Side-chain changes in a minibinder against a GyrI-like protein

The chemical problem at this site is a mixed surface. The target, a GyrI-like domain-containing protein from an unclassified Paenibacillus, presents aromatic rings and prolines alongside charged groups and exposed backbone. A binder has to cover the oily parts without stranding polar groups away from water. Every structure here is modeled, so each effect on binding is a prediction, not a measurement.

Target sequence: MMKSIVEQQGTLKLAGFGVRTTNQEEAGPNGRIPALWTQYFQLAGTHSNEAQAQDDFIYGVYTDYETDASGAYTAFIGHAYDLDLPMTTETTGASAAANIQQIVVPSSMYRVFETRRGPMPQVVIEAWQEIWAYYETAAEQRAYTGDFERYDKNDYQDGEAAVRIYIAIKG

Starting binder, 63 residues: MLSKEEMIEIIIQSKKDFMKALFDIYFKNKDDDDDNDELEEAIEKEMKKFKSFVKKVLKELEQ

Here is the predicted structure of the unmutated complex.
Amino acid sequence: MMKSIVEQQGTLKLAGFGVRTTNQEEAGPNGRIPALWTQYFQLAGTHSNEAQAQDDFIYGVYTDYETDASGAYTAFIGHAYDLDLPMTTETTGASAAANIQQIVVPSSMYRVFETRRGPMPQVVIEAWQEIWAYYETAAEQRAYTGDFERYDKNDYQDGEAAVRIYIAIKG
Amino acid sequence: MLSKEEMIEIIIQSKKDFMKALFDIYFKNKDDDDDNDELEEAIEKEMKKFKSFVKKVLKELEQ
């Protein structure tokens, strides 16, 4: 049983890439999220603007829910950035820089779950299964204003990490 | 002979294996400013391996 706590989080301003999808699509052979992670890692590795990230986290975001978890949503992978710093579209000179998107995840109360340490993506998959079971019987209501996984770049060791999963809740 | 369900499960496991490889490649090389080309090559190799395997299994499902 994953431990969880309730935290207030301020607005997140993220730069990265997004794709529209559903849980049904992602459970099958044609899921879009693996390609999204590929895109993020390939561009982040060749892009000098990644050094301008405001923290040492990668954020996997689920937002723009059509209804709830049963409908379409936007999956987005990115990093925090400072809007006051210039963001040049010509730093790389590549079309990849032209595809970088920006999103805002609004401030909210969150129930924060921490996974066990283990290999990716398995620990995150297992954690979501527990989170879904948790909300089957909980009185607490999800807000669906944006949920996210927070990956600590400095925590990945020997092919393993623990990940925090933030579920937006109605205050 | 594998059922459709077993072939789909194999593809899903291959997807997990690809994601694990992707995370391992990135985090092993994230602080190495001099070898971004090695990072890109490693990711491309794993992506081609994954795509080739899925294509092979999907062809068997169509038979």

The binder's first helix runs from target Pro29 and Pro34 across Trp37 and Phe41 to Tyr156, while its second helix touches near target Gln42 and Thr46. Each candidate changes the binder and is compared with the baseline, the best design so far.

The first candidate carries F18D, L22M, D24N and F27Y. For binding to the target, the set is predicted to be highly detrimental. No reliable pose emerges. In the baseline, binder Phe18 covers target Pro34, Leu22 lies against Trp37, Thr38 and Phe41, and Asp24 and Phe27 both engage Tyr156. Putting a charge against proline may be costly, but the changes cannot be separated.

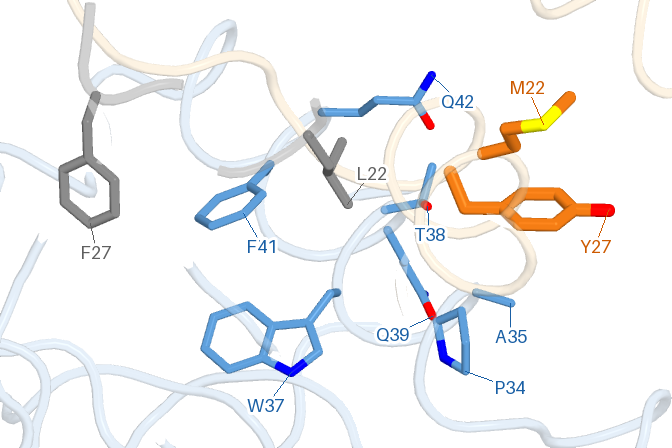
L22M and F27Y laid onto the baseline pose near target Trp37, Thr38 and Phe41, with old side chains gray, new ones orange and target residues blue. In every panel, a dashed line is a polar contact in that particular model; only those that persist from model to model count as bonds in the text.

Next come I11T, K15T, F23Y and Y26E. Predicted outcome: a large loss of affinity. The complex is again uncertain. Binder Ile11 originally rests on target Pro29, and Lys15 hydrogen-bonds to the backbone of Glu26 and Gly28. Binder Phe23 sits among target Trp37, Phe41, Met120, Tyr151 and Tyr156, while Tyr26 covers Phe41 and hydrogen-bonds to Glu50. Threonine probably lacks lysine's reach, and a glutamate at 26 could repel target Glu50.

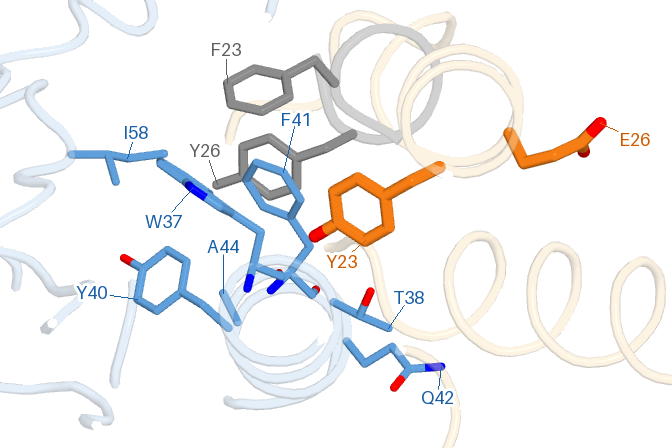
F23Y and Y26E laid onto the baseline pose near target Trp37, Phe41 and Ile58.

For the K15A and F27I candidate, the computed strength of binding shrinks sharply. The model finds no dependable placement. Alanine cannot donate the hydrogen bonds that binder Lys15 makes to the target backbone, and isoleucine replaces the ring that lies against target Lys153 and Tyr156. Either could contribute.

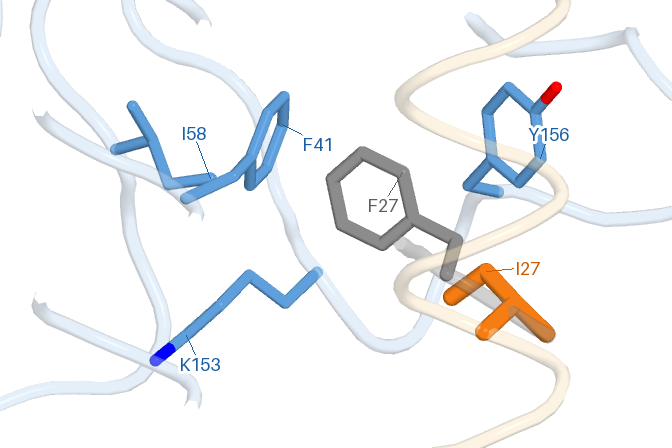
F27I near target Lys153 and Tyr156.

In the model, Y26L with N36A renders the binder far less sticky toward the target. The pose is unresolved. Binder Asn36 only grazes target Gly45, so suspicion falls on position 26, where leucine gives up both the ring against target Phe41, Ala44 and Ile58 and the hydroxyl that reaches Glu50.

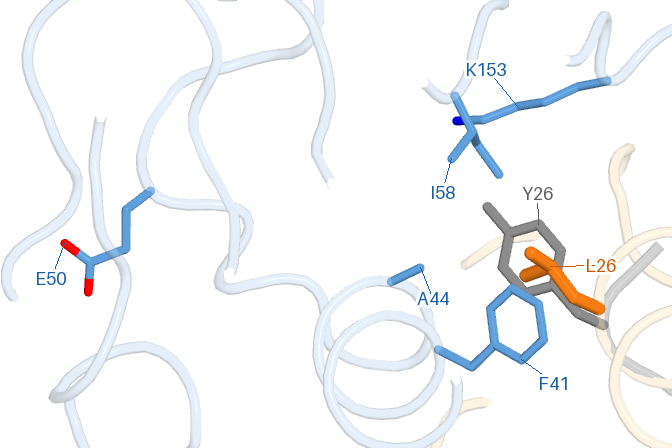
Y26L near target Phe41, Ala44, Glu50 and Ile58.

The pairing of F23V and N36D is predicted to be very detrimental to binding. It yields no trustworthy complex. Valine is probably too small for the largely aromatic target pocket that binder Phe23 fills, although the added charge at peripheral position 36 may also matter.

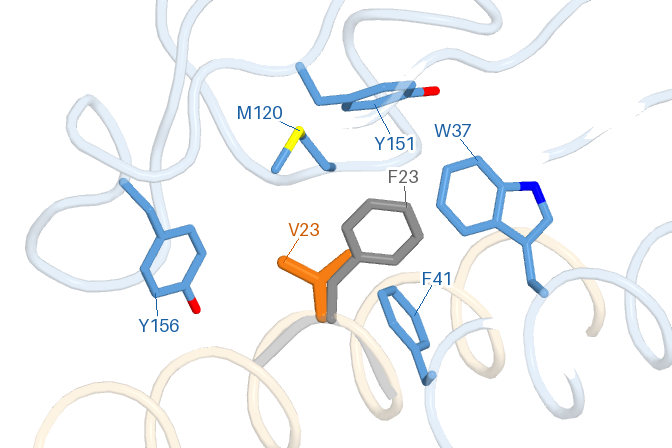
F23V among target Trp37, Phe41, Met120, Tyr151 and Tyr156.

The next candidate makes L39Y and E40N in the second helix. Predicted outcome: a gain of affinity. Binder Leu39 merely brushes target Gly45, whereas Tyr39 lies against Gly45 and Phe41 and hydrogen-bonds to the Phe41 backbone. Glycine leaves room for a ring to come close, which plausibly helps. This seems to outweigh binder position 40 leaving target Thr46 and binder Ile43 leaving Phe41. Both changes enter the baseline.

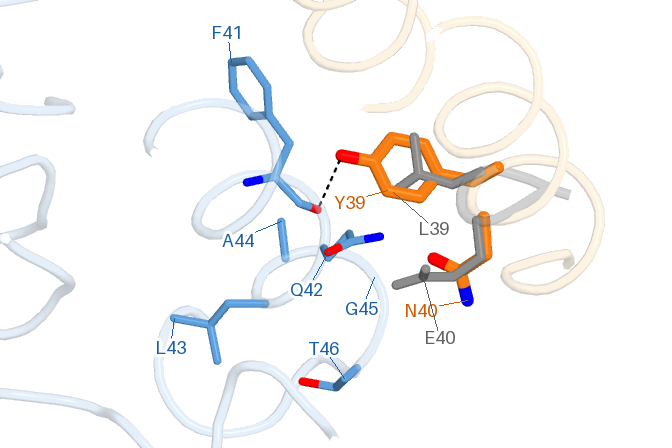
L39Y and E40N near target Phe41, Gly45 and Thr46.

With I8Y, F18L, E44N and F50Y, the modeled strength of binding grows. Binder positions 8 and 50 previously make no steady contact. Now Tyr8 covers target Gly28 and Pro29, and Tyr50 covers Pro34 as the smaller Leu18 draws back from it. Aromatic faces generally pair well with proline rings. Binder Asn44 turns a glancing contact with target Gln42 into a hydrogen bond, and Lys16 gains one to Gln122. The credit is shared, and all four changes carry forward.

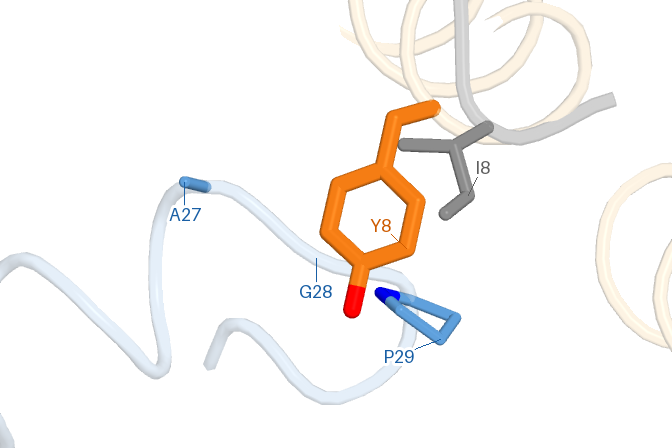
I8Y near target Ala27, Gly28 and Pro29.

Together, K20R and Y26Q leave the binder much less sticky in the prediction. Binder Arg20 reaches target Gly159, where lysine only skimmed nearby residues. Binder Gln26 keeps the contact with target Phe41 but loses Ile58. Although Phe27 takes up Ile58, an amide is probably a poor substitute for a ring on this nonpolar patch.

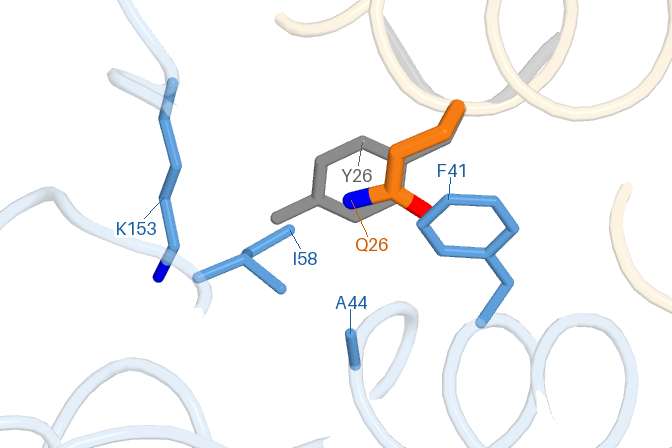
Y26Q near target Phe41 and Ile58.

For predicted binding, K15R with K16L is detrimental. Binder Arg15 preserves the hydrogen bonds to the backbone of target Glu26 and Gly28 and adds contact with Pro34. Binder Leu16 stays on target Pro121 and Ile125 but cannot hydrogen-bond to Gln122. Binder Tyr8 also slips off target Gly28, and Val54 off Pro29, so the bulkier arginine may disturb the fit along that loop.

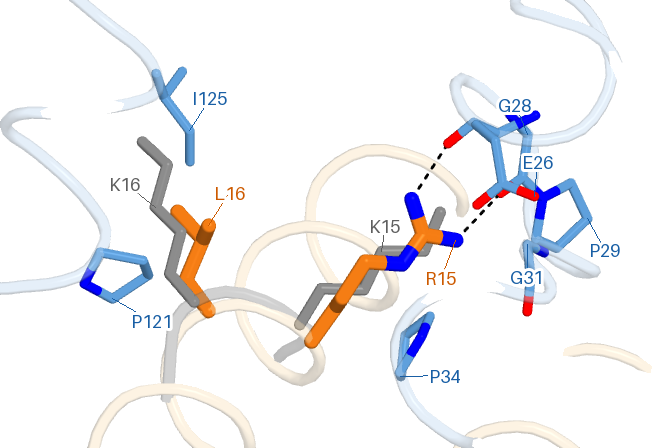
K15R and K16L near target Glu26, Gly28, Pro34, Pro121 and Ile125.

Another candidate combines K15E, L22Y, N40Q and Y50L. Predicted outcome: a steep loss of affinity. Binder Glu15 touches target Pro34, but its carboxylate cannot donate the backbone hydrogen bonds of lysine. Binder Tyr22 bonds to target Thr38 while losing Trp37, and Leu50 lets go of Pro34. A new bond from binder Gln40 to the target Gln42 backbone does not appear to compensate.

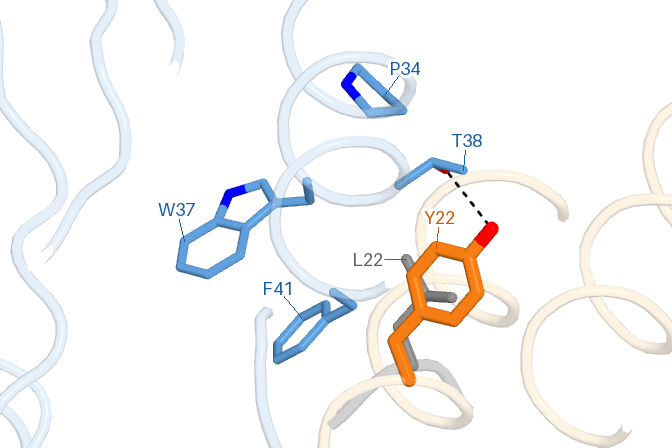
L22Y near target Trp37, Thr38 and Phe41.

For the F23I and F27Q candidate, the expected strength of binding shrinks. Binder Ile23 still meets target Phe41, Met120 and Tyr156 but no longer reaches Trp37 or Tyr151, suggesting that hydrophobicity alone does not fill this pocket. Binder Gln27 keeps target Tyr156 and loses Lys153, whose backbone gains a hydrogen bond from binder Lys30.

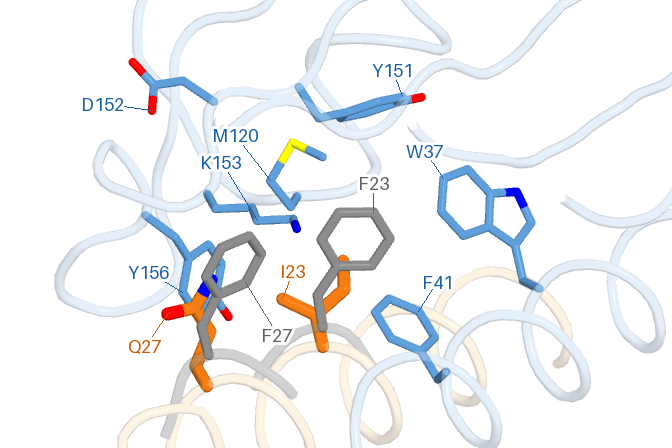
F23I and F27Q near target Trp37, Tyr151, Lys153 and Tyr156.

As modeled, Y8F, Y26F, F27I and N36E make the binder about as sticky as before. Binder Phe8 keeps target Gly28 and Pro29, and Phe26 holds Phe41 while trading Ile58 for Ala44 and Lys153. The rings therefore seem to matter more than their hydroxyls. Binder Ile27 retains target Lys153 and Tyr156, pointing toward K15A as the trouble in the earlier pairing. However, binder Glu36 now touches target Thr46 and bonds to the His47 backbone, which could mask small losses. The baseline stays.

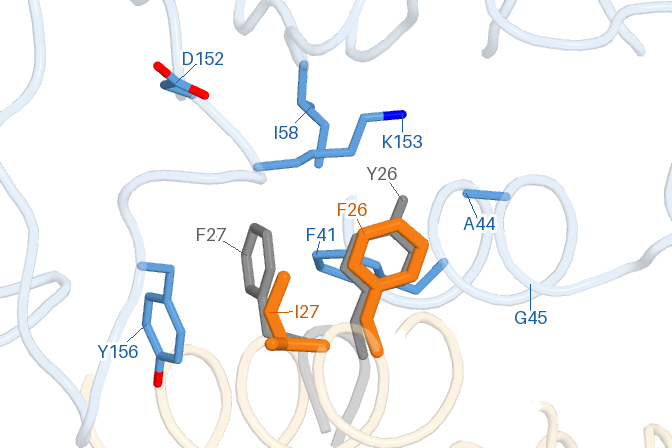
Y26F and F27I near target Phe41, Ala44, Lys153 and Tyr156.

For binding to the target, the set I12Q, K16Q, N29H and N40L is predicted to be beneficial. Where binder Ile12 hardly meets target Ala27, Gln12 rests against it and hydrogen-bonds to the backbone of Glu26 and Ala27. Binder His29 bonds to the target Gly45 backbone from a previously idle position, and Leu40 firms up the contact with Gln42. Binder Gln16 keeps target Pro121 and Ile125 without the Gln122 bond, so that bond appears dispensable. The new backbone bonds are a likely source of the gain, though none is isolated. This candidate becomes the baseline.

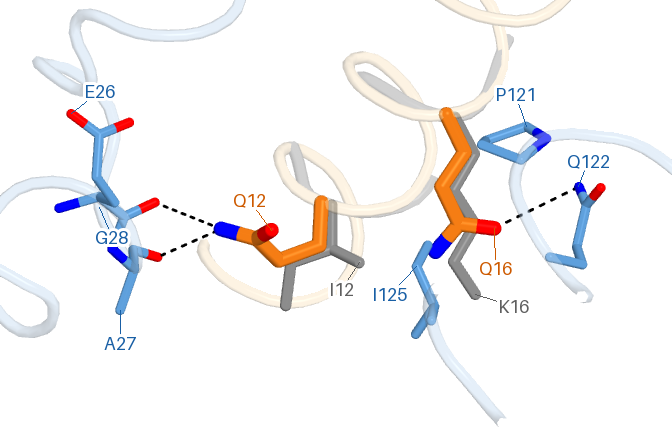
K16Q and I12Q near target Glu26, Ala27, Pro121 and Ile125.

Next are Q16S and M47I. Predicted outcome: a large loss of affinity. Both side chains get shorter. Binder Ser16 keeps target Pro121 but loses Ile125, and Ile47 keeps Thr38 but loses Ala35. The bonds from binder Gln12 to target Glu26 and from His29 to Gly45 also disappear, suggesting that the binder settles differently without these supports.

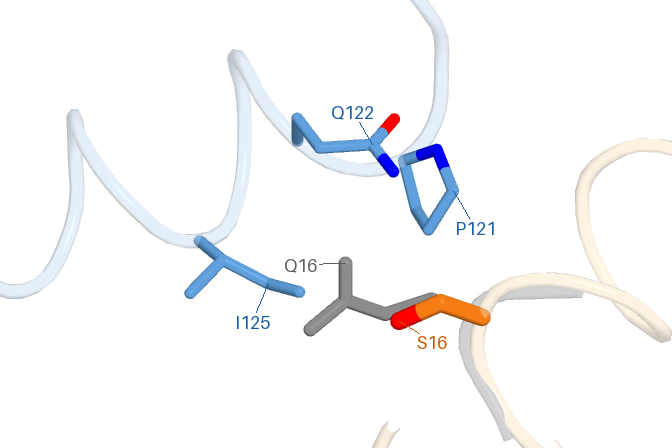
Q16S near target Pro121, Gln122 and Ile125.

With L22W, K30Y, Y39F and V54Y, the computed strength of binding falls steeply. No convincing pose remains. Tryptophan may crowd the space binder Leu22 occupies against target Trp37, Thr38 and Phe41, and Phe39 lacks the hydroxyl for the Phe41 backbone. Rings also replace binder Lys30 beside target Lys153 and Val54 beside Pro29, leaving the cause open.

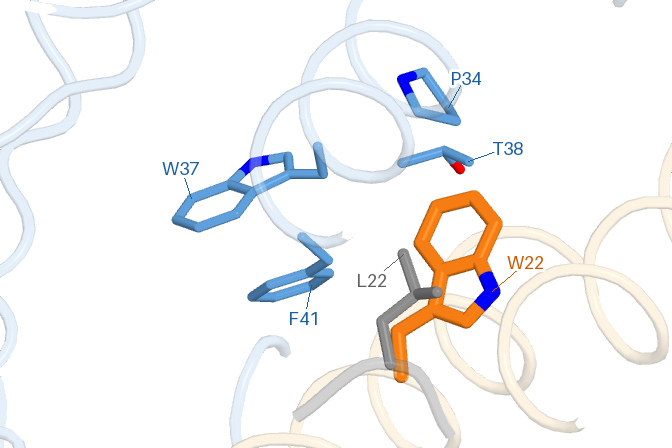
L22W near target Trp37, Thr38 and Phe41.

In the model, Q12M, L18E, L22F and F27L render the binder far less sticky. Its placement is uncertain. Methionine cannot supply the backbone bonds of binder Gln12, glutamate brings charge to where Leu18 meets target Pro34, and position 22 again gains bulk. Binder position 27 also gives up its ring against target Tyr156. These effects cannot be told apart.

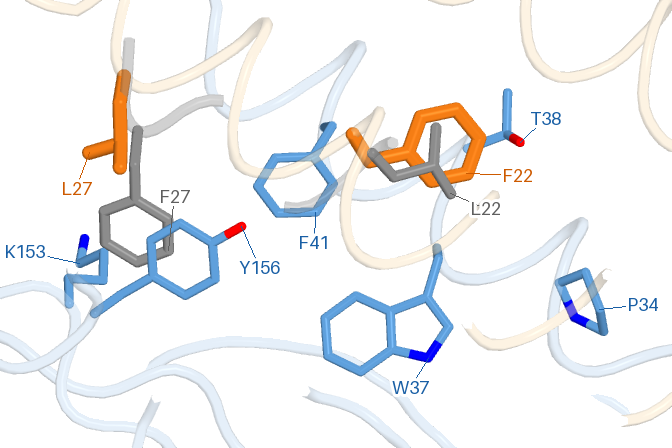
L22F and F27L near target Trp37, Phe41, Lys153 and Tyr156.

The combination K20I, Y26Q, L40A and N44F is predicted to be strongly detrimental. Binder Ile20 gains contact with target Pro119 and Pro121, but Gln26 loses Ala44 and the Glu50 hydrogen bond. Binder Ala40 no longer reaches target Gln42, and Phe44 only grazes it where asparagine made a bond. Binder Leu22 also leaves target Trp37 and Thr38, suggesting that the disturbance spreads to the center.

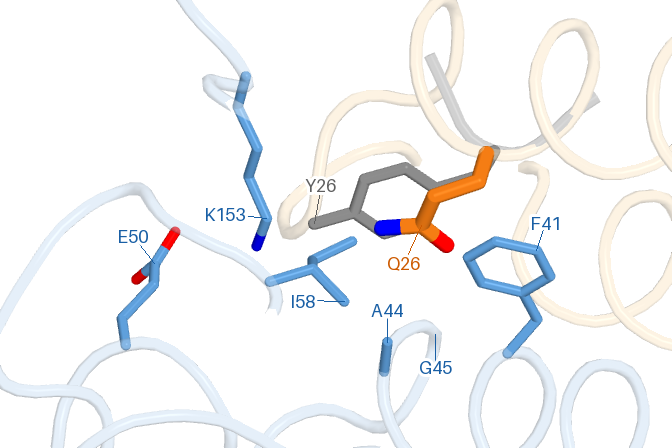
Y26Q near target Phe41, Ala44 and Glu50.

The best design overall is the baseline completed by I12Q, K16Q, N29H and N40L. Relative to the start it carries I8Y, I12Q, K16Q, F18L, N29H, L39Y, E40L, E44N and F50Y. It is predicted to bind far better, with a confidently modeled interface.

Final binder: MLSKEEMYEIIQQSKQDLMKALFDIYFKHKDDDDDNDEYLEAINKEMKKYKSFVKKVLKELEQ

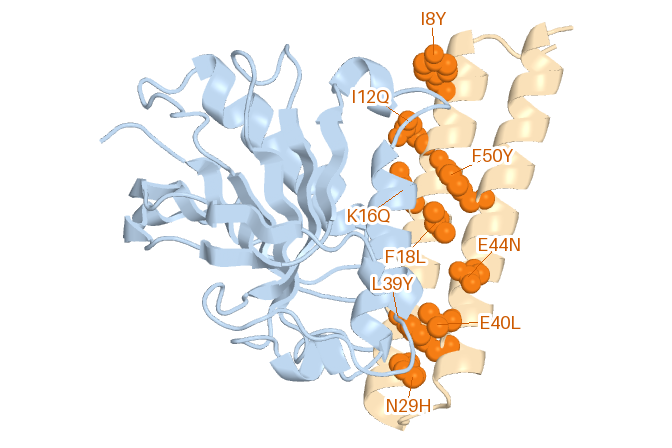
The final complex, with the target pale blue, the binder pale orange and side chains that differ from the start as orange spheres.

The predictions favor a nonpolar center on the binder's first helix: Leu22 against target Trp37, Thr38 and Phe41, Phe23 in the aromatic pocket, and a ring at 26 over Phe41. Binder position 27 appears to accept phenylalanine or isoleucine against target Lys153 and Tyr156. Around this center, they favor binder rings at 8 and 50 on target Pro29 and Pro34, and side chains at 16 and 47 long enough to reach Ile125 and Ala35.

They also favor hydrogen bonds to exposed target backbone, from binder Gln12 and Lys15 near Glu26 and from His29 and Tyr39 at Gly45 and Phe41, with Leu40 and Asn44 holding target Gln42. They disfavor replacing binder Lys15, enlarging 22, shrinking 23, removing the ring at 26 or placing an acid at 18. Because the changes always come in groups, each of these preferences remains an inference.